Target, an ASCH domain-containing protein: MLIKLEVLEKIKSGEITLQFRRWRRRTVKAGGTLKTKVGVLQIGAITPIRAEDVTDTDARRAGFRDVADFLVWLDTMKQGELDRIEVSYKGE

Starting nanobody (VHH), numbered sequentially along the chain: EVQLVESGGGVVQPGGSLRLSCAASGFTFSDHAMSWVRQAPGKGPEWVSSILRTGGKKLYADSVKGRFTISRDNSKNTLYLQMNSLRPEDTALYYCARDFSFYYGKDSYYSSQGTLVTVSS

Modelled complex:
């Protein structure tokens, strides 16, 4: 699971607590960890979700302005199942 | 090279209408979401409206909903913004943008020019 540095810094600060991914194969497991340039992330629940069910609250937790911002971003991605991924900073 | 060229701005009285165009080249227009972003003097950029690749989904900021209509013609590589019931607070430099998102703003492409809309009596 690749995460840009600016997003990693916001996860570390607690500003971002969700990630969204469209992928053919999950690269992280619920309850697992991810080593990154800013430290270790805790992976929480991974929940399949439909784009129409994403709320403004969830979009903002992922660092989007709102659902409209999220939908424009999502439109740039290939088709696939959408996962809602809870993330937090574990340390180091 | 990617180019976005806006036109159709001008001076109009409150309650008036304008239609903006954005001519796109250097990429496959139909593969991208397109957006209008505006910047009033002394303010940061403000997202106005977006239209997804197929043209079926249109998104608006609350401040323009019901007054502005975004559209696209993929056969002409052109993005449009119909602006009705214009107000002085709509005065701004208007830019079109490809794949605009605050979350992934570095992947967005903006024209450097824009088209100026001035709403005054």

All structures and outcomes here were computed, and none was measured.

## Variant 1: R53V

R53V replaced a CDR2 arginine that packed against target D75 and held it through a salt bridge and hydrogen bonds. Against the target, this form was predicted to perform worse than the starting design. It could not be placed reliably, so its contacts were unknown. Valine has no charged or polar group to offer an aspartate, which may explain the loss.

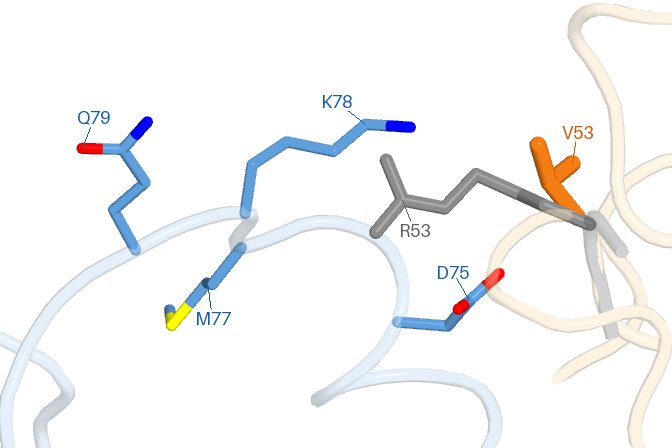
R53V near target D75, M77 and Q79, with the old side chain gray, the new one orange and target residues blue. The close-ups each come from a single predicted structure, whose polar contacts are dashed; some don't hold up in repeat predictions, and the text doesn't count them.

## Variant 2: R53W

R53W put tryptophan in place of the same arginine, the partner of target D75. This binder was predicted to bind more weakly than the starting design. No dependable model of the complex emerged. A bulky neutral ring was probably a poor stand-in for a flexible side chain that paired with the carboxylate.

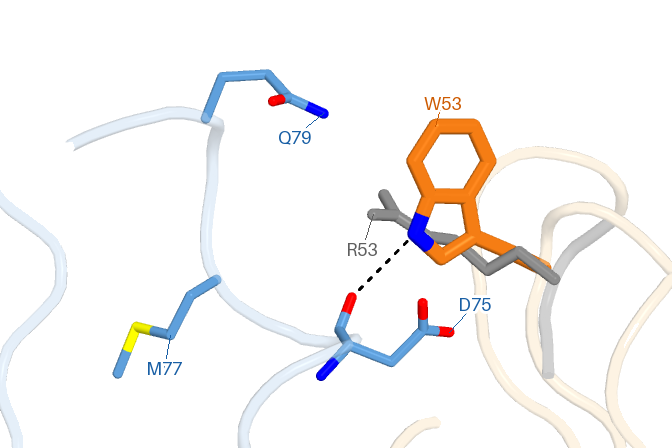
R53W with target D75, M77 and Q79.

## Variant 3: S50F

S50F enlarged a serine at the start of CDR2 that only grazed target V72. Predicted binding worsened, and S50 was kept. The binding geometry was uncertain, but there may have been too little room for a phenyl ring against the target helix carrying V72.

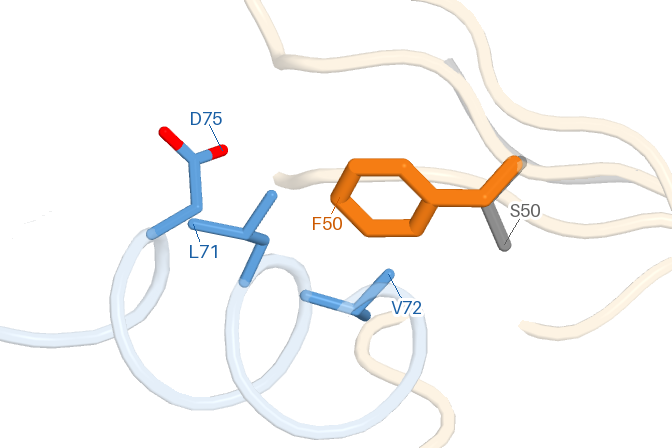
S50F laid onto the earlier design's pose, with target L71, V72 and D75.

## Variant 4: D99E

D99E lengthened an acidic CDR3 residue that rested against target T76. Judged against the starting design, the variant's modelled hold was neither firmer nor looser, and D99 stayed. E99 still met T76, while binder Y104 exchanged its contact with target K4 for one with K10. Either acid apparently served at this spot.

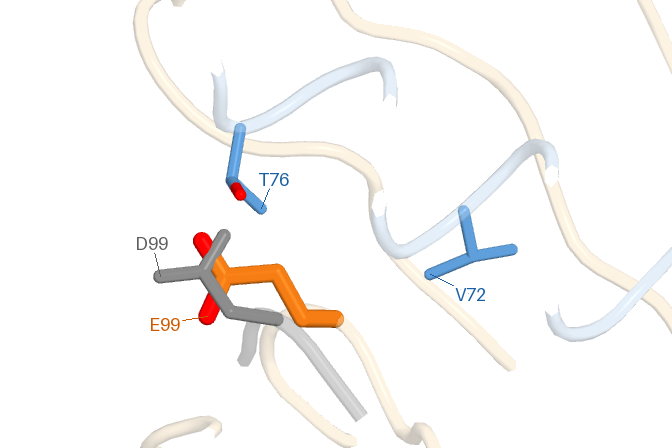
D99E with target V72 and T76.

## Variant 5: A33P

A33P changed a CDR1 alanine that touched target D75. With it included, the binder was expected to outbind the starting design by a wide margin, and it became the best design so far.

P33 lay against V72, D75 and T76 on the target helix. Binder R53 gained a hydrogen bond to the backbone of target M77, and the backbone of binder G105 gained one to target K4. Binder Y104 traded target K4 for K10, and binder Y103 lost its hydrogen bond to target Q19. The compact proline ring probably filled space that alanine had left open, and it may also have stiffened the loop.

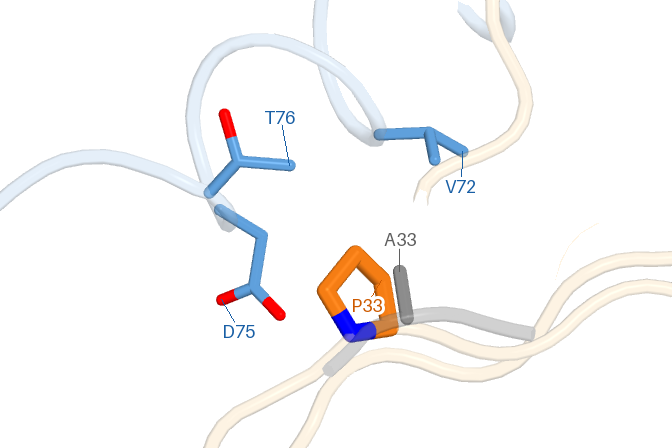
A33P with target V72, D75 and T76.

## Variant 6: Y104K

Y104K, made on the A33P design, replaced a CDR3 tyrosine lying against target E6, K10 and I16. This form was predicted to perform on a par with the best design so far and was not retained. Of those partners K104 kept only E6, while binder K106 came against target W73. The aromatic ring seemed dispensable, although the new contact may have offset its loss.

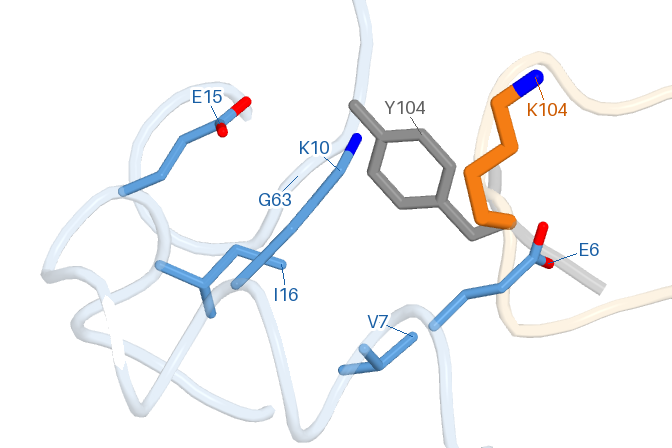
Y104K with target E6, K10, I16 and nearby residues.

## Variant 7: R53Y

R53Y replaced the arginine that now engaged both target D75 and the backbone of target M77. The resulting binder was computed to bind more weakly than the best design so far.

Y53 still packed against D75 and bonded to it through its own backbone, but the salt bridge and the hydrogen bonds to the target backbone were gone. Binder T54 gained hydrogen bonds to D75, binder S101 met target W73, and binder W47 left target R65. The gains apparently did not make up for the polar contacts of arginine.

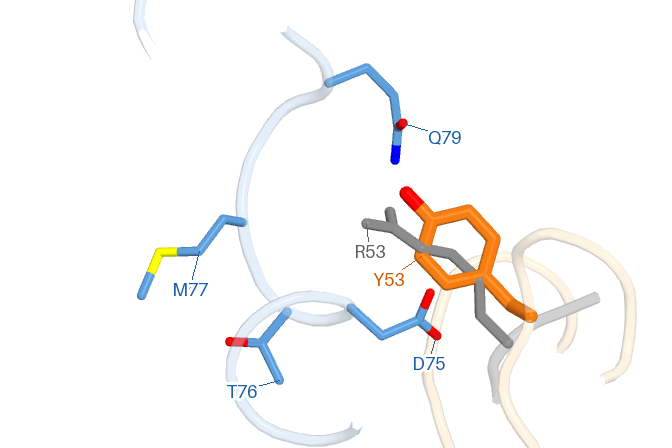
R53Y with target D75, T76, M77 and Q79.

## Variant 8: F102D

F102D put an acid in place of a CDR3 phenylalanine that lay against target R65 and D69, with its backbone hydrogen-bonded to D69. Modelled binding worsened sharply.

The binder shifted on the target, and D102 formed a salt bridge with target K4. Binder Y103 and Y104 reached target L2, and binder D99 moved from target T76 to V72. The hydrogen bonds from binder S101 to target D69 and from binder R53 to target M77 were lost. Repulsion from D69 plausibly displaced the loop, at a cost the new salt bridge could not repay.

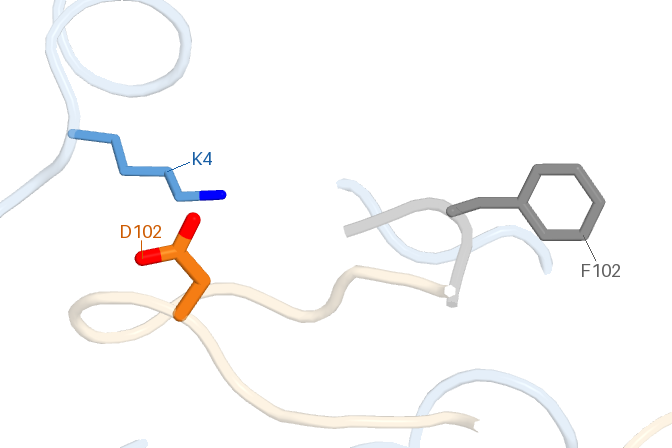
F102D with target K4, the old binder laid onto the new pose.

## Variant 9: L52H

L52H changed a CDR2 leucine seated against target V72 and D75. Compared with the best design so far, the variant's predicted hold was far looser. No trustworthy pose was available to explain this. A flat, polar imidazole probably suited the nonpolar surface of V72 less well than leucine did.

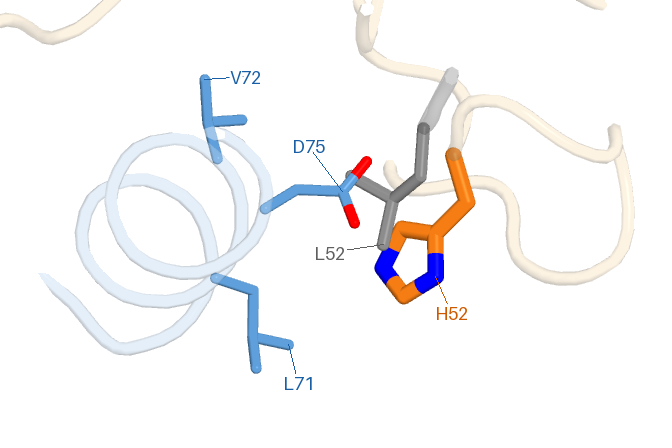
L52H with target L71, V72 and D75.

## Variant 10: P33F

P33F exchanged the proline nestled against target V72, D75 and T76 for phenylalanine. With this substitution, the binder was expected to fall far short of the best design so far. Its placement was unresolved. A site that fitted proline may have been too tight for an aromatic ring, and the backbone restraint was removed as well.

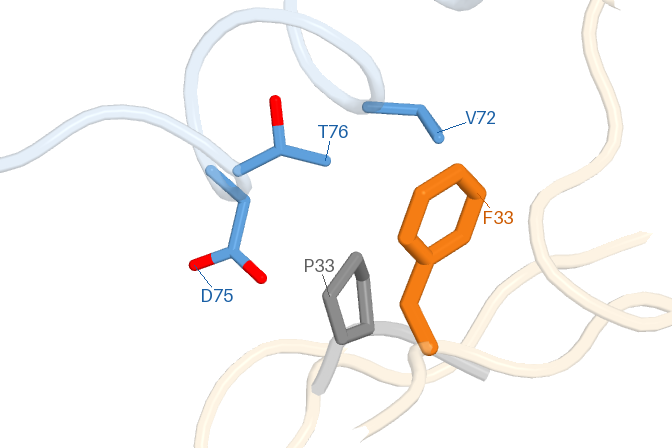
P33F with target V72, D75 and T76.

## Variant 11: R53F

R53F put phenylalanine where arginine had paired with target D75 and bonded to the target backbone at D75 and M77. In the prediction, this form performed worse than the best design so far. F53 retained the packing and its own backbone hydrogen bond to D75, and binder Y103 gained hydrogen bonds to target Q19 and the backbone of target A62. As with tyrosine, covering D75 without a polar side-chain interaction seemed insufficient.

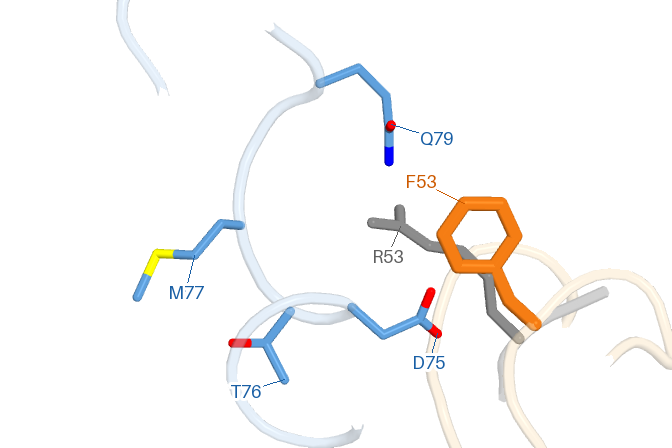
R53F with target D75, T76, M77 and Q79.

## Variant 12: R53H

R53H swapped the same arginine, with its links to target D75 and M77, for histidine. This binder was predicted to bind about as strongly as the best design so far, and R53 remained. H53 kept the packing and backbone bond to D75 and also hydrogen-bonded to it through its side chain, while binder Y103 lost contact with target V7. The contrast with phenylalanine and tyrosine suggested that a direct polar bond to D75 mattered, but that it need not be a salt bridge.

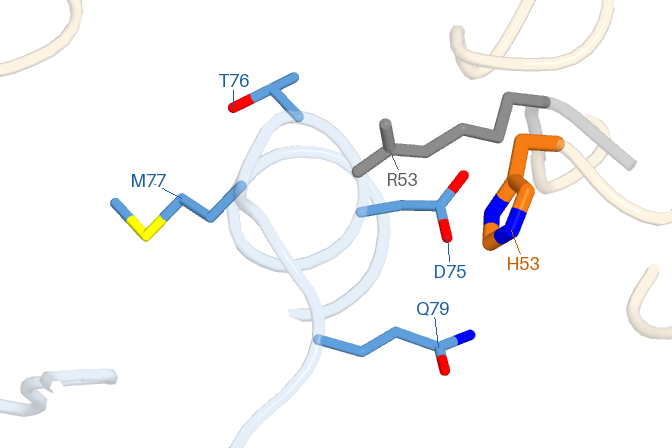
R53H with target D75, T76, M77 and Q79.

## Variant 13: Y104P

Y104P replaced the CDR3 tyrosine that contacted target E6, K10 and I16. Computed binding improved, and the substitution was carried forward with A33P.

P104 still touched E6 and K10, though not I16. Around it, binder Y103 regained its hydrogen bond to target Q19, binder K106 met target W73, and binder D107 formed a salt bridge with target K4. Since lysine here had made little difference, the benefit probably came from proline shaping the loop rather than from removing tyrosine.

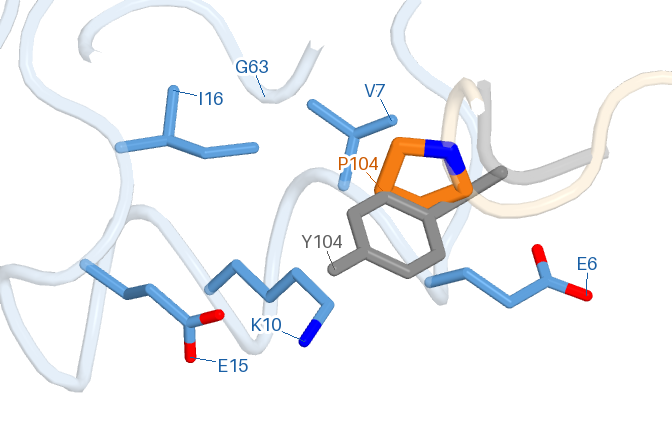
Y104P with target E6, K10, I16 and nearby residues.

## Variant 14: F102Q

F102Q changed the phenylalanine that rested on target R65 and D69. Set against the best design so far, the variant's modelled grip was about the same, so F102 stayed. Q102 preserved the backbone hydrogen bond to D69, and it both packed against and hydrogen-bonded to R65. The position evidently did not require a ring, which pointed to charge or short reach as the trouble with aspartate.

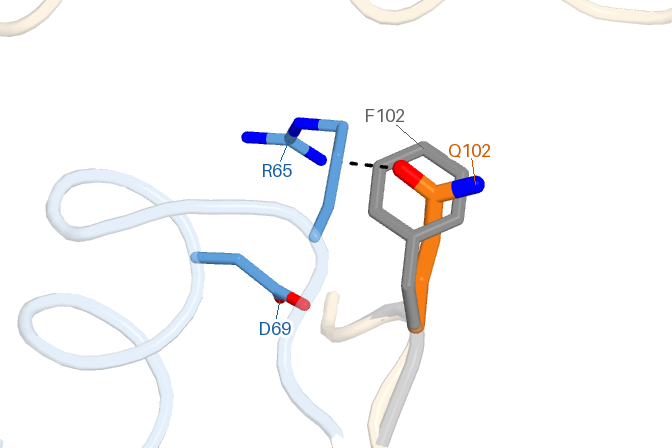
F102Q with target R65 and D69.

## Variant 15: K106N

K106N shortened and neutralized a CDR3 lysine that lay against target W73 and T76 and hydrogen-bonded to T76. With it in place, the binder was expected to outbind the best design so far, and K106N joined A33P and Y104P.

N106 only brushed W73, and the backbone of binder G105 lost its hydrogen bond to target K4, so the contacts did not explain the gain. One possibility was relief of repulsion, since K106 had sat near the positive charge of target K4 in the starting design.

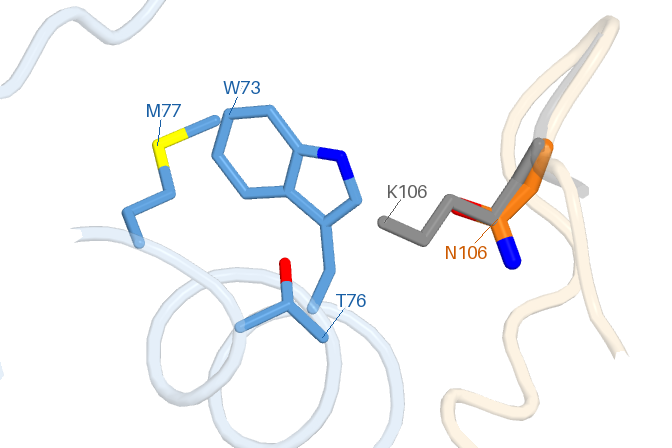
K106N with target W73, T76 and M77.

## Variant 16: P33S

P33S put serine in place of the proline packed against target V72, D75 and T76. This form was predicted to perform far worse than the best design so far. S33 made only glancing contact with V72 and D75, and binder S50 lost its packing against V72. Small size alone was apparently not enough, as the site seemed to favor the nonpolar bulk and rigidity of proline.

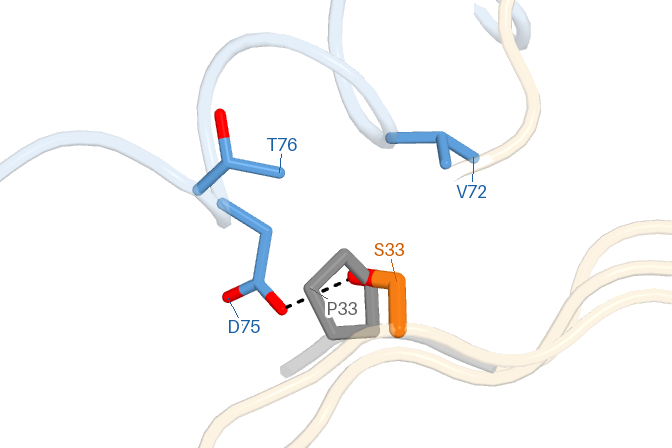
P33S with target V72, D75 and T76.

## Variant 17: P33H

P33H replaced the same proline, facing target V72, D75 and T76, with histidine. This binder was computed to bind far more weakly than the best design so far. Its position on the target could not be established. Like phenylalanine, histidine was probably too large for this close approach to the helix.

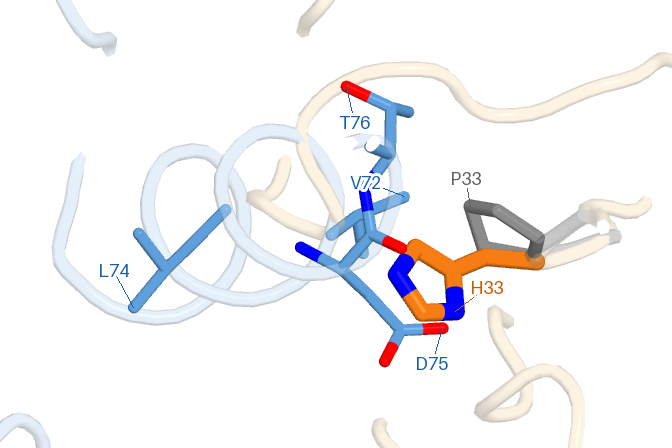
P33H laid onto the earlier design's pose, with target V72, L74, D75 and T76.

## Variant 18: D107P

D107P removed the CDR3 aspartate that formed a salt bridge with target K4. Predicted binding held, and the substitution was not carried forward. P107 made no lasting contact with the target. The salt bridge may have contributed little, as is common for charge pairs exposed to water, or proline may have compensated by restraining the loop.

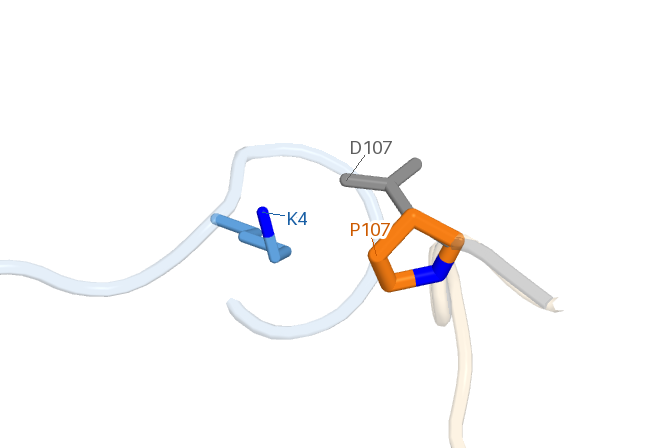
D107P with target K4.

## Variant 19: G105Y

G105Y added a large side chain at a CDR3 glycine that had only skimmed target K4 and E6. Judged against the best design so far, the variant's predicted hold was far looser.

Y105 lay against target V7, A62, F64 and W73 and hydrogen-bonded to target Q19 and the A62 backbone, while its own backbone bonded to K4. Binder W47, L59 and Y103 gained contact with target A68, L71 and G63, respectively, whereas binder S50, S101 and P104 lost contact with target V72, W73 and K10. The added contacts did not account for the outcome. Y105 may have competed for the patch already used by binder Y103, or the loop may have needed a backbone shape that glycine adopts easily.

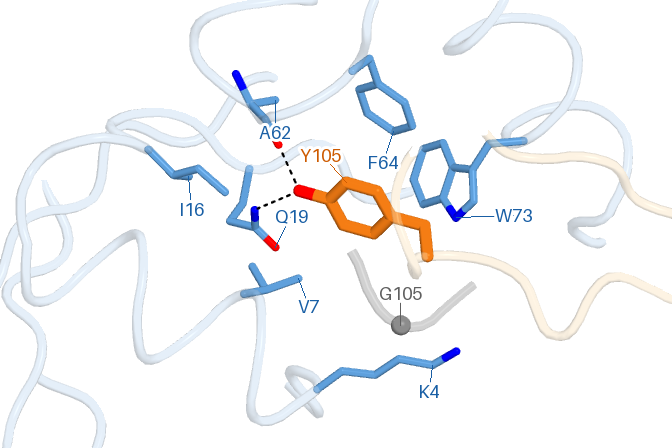
G105Y with target K4, V7, Q19, A62, F64 and W73, the old binder laid onto the new pose.

## Final design

The top-ranked variant combined A33P, Y104P and K106N. It was predicted to bind far better than the starting design, and its interface was modelled with confidence.

Final sequence: EVQLVESGGGVVQPGGSLRLSCAASGFTFSDHPMSWVRQAPGKGPEWVSSILRTGGKKLYADSVKGRFTISRDNSKNTLYLQMNSLRPEDTALYYCARDFSFYPGNDSYYSSQGTLVTVSS

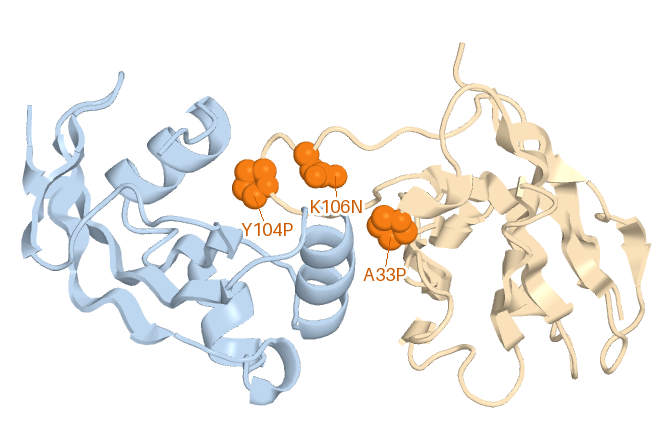
The whole final complex, with the target pale blue, the binder pale orange and the side chains that differ from the start as orange spheres.

## What the predictions favored

Against the target helix bearing V72, D75 and T76, the predictions favored a close fit: proline at binder position 33, a nonpolar leucine at 52 and a small residue at 50. Position 53 did best with a side chain that bonded directly to target D75, either arginine or histidine.

In CDR3, they favored a neutral residue at 102 that preserved the backbone bond to target D69, proline at 104, glycine at 105 and asparagine over lysine at 106. Binder S101 bonded to target D69, and binder Y103 lay against target V7, F64 and W73 while bonding to Q19, although neither was varied. Position 99 accepted either acid, and the salt bridge from 107 appeared optional.

The choices to avoid, by these predictions, were aromatic rings or serine at 33, bulk at 50, histidine at 52, hydrophobic side chains at 53, aspartate at 102 and tyrosine at 105, despite the extensive contacts that tyrosine made.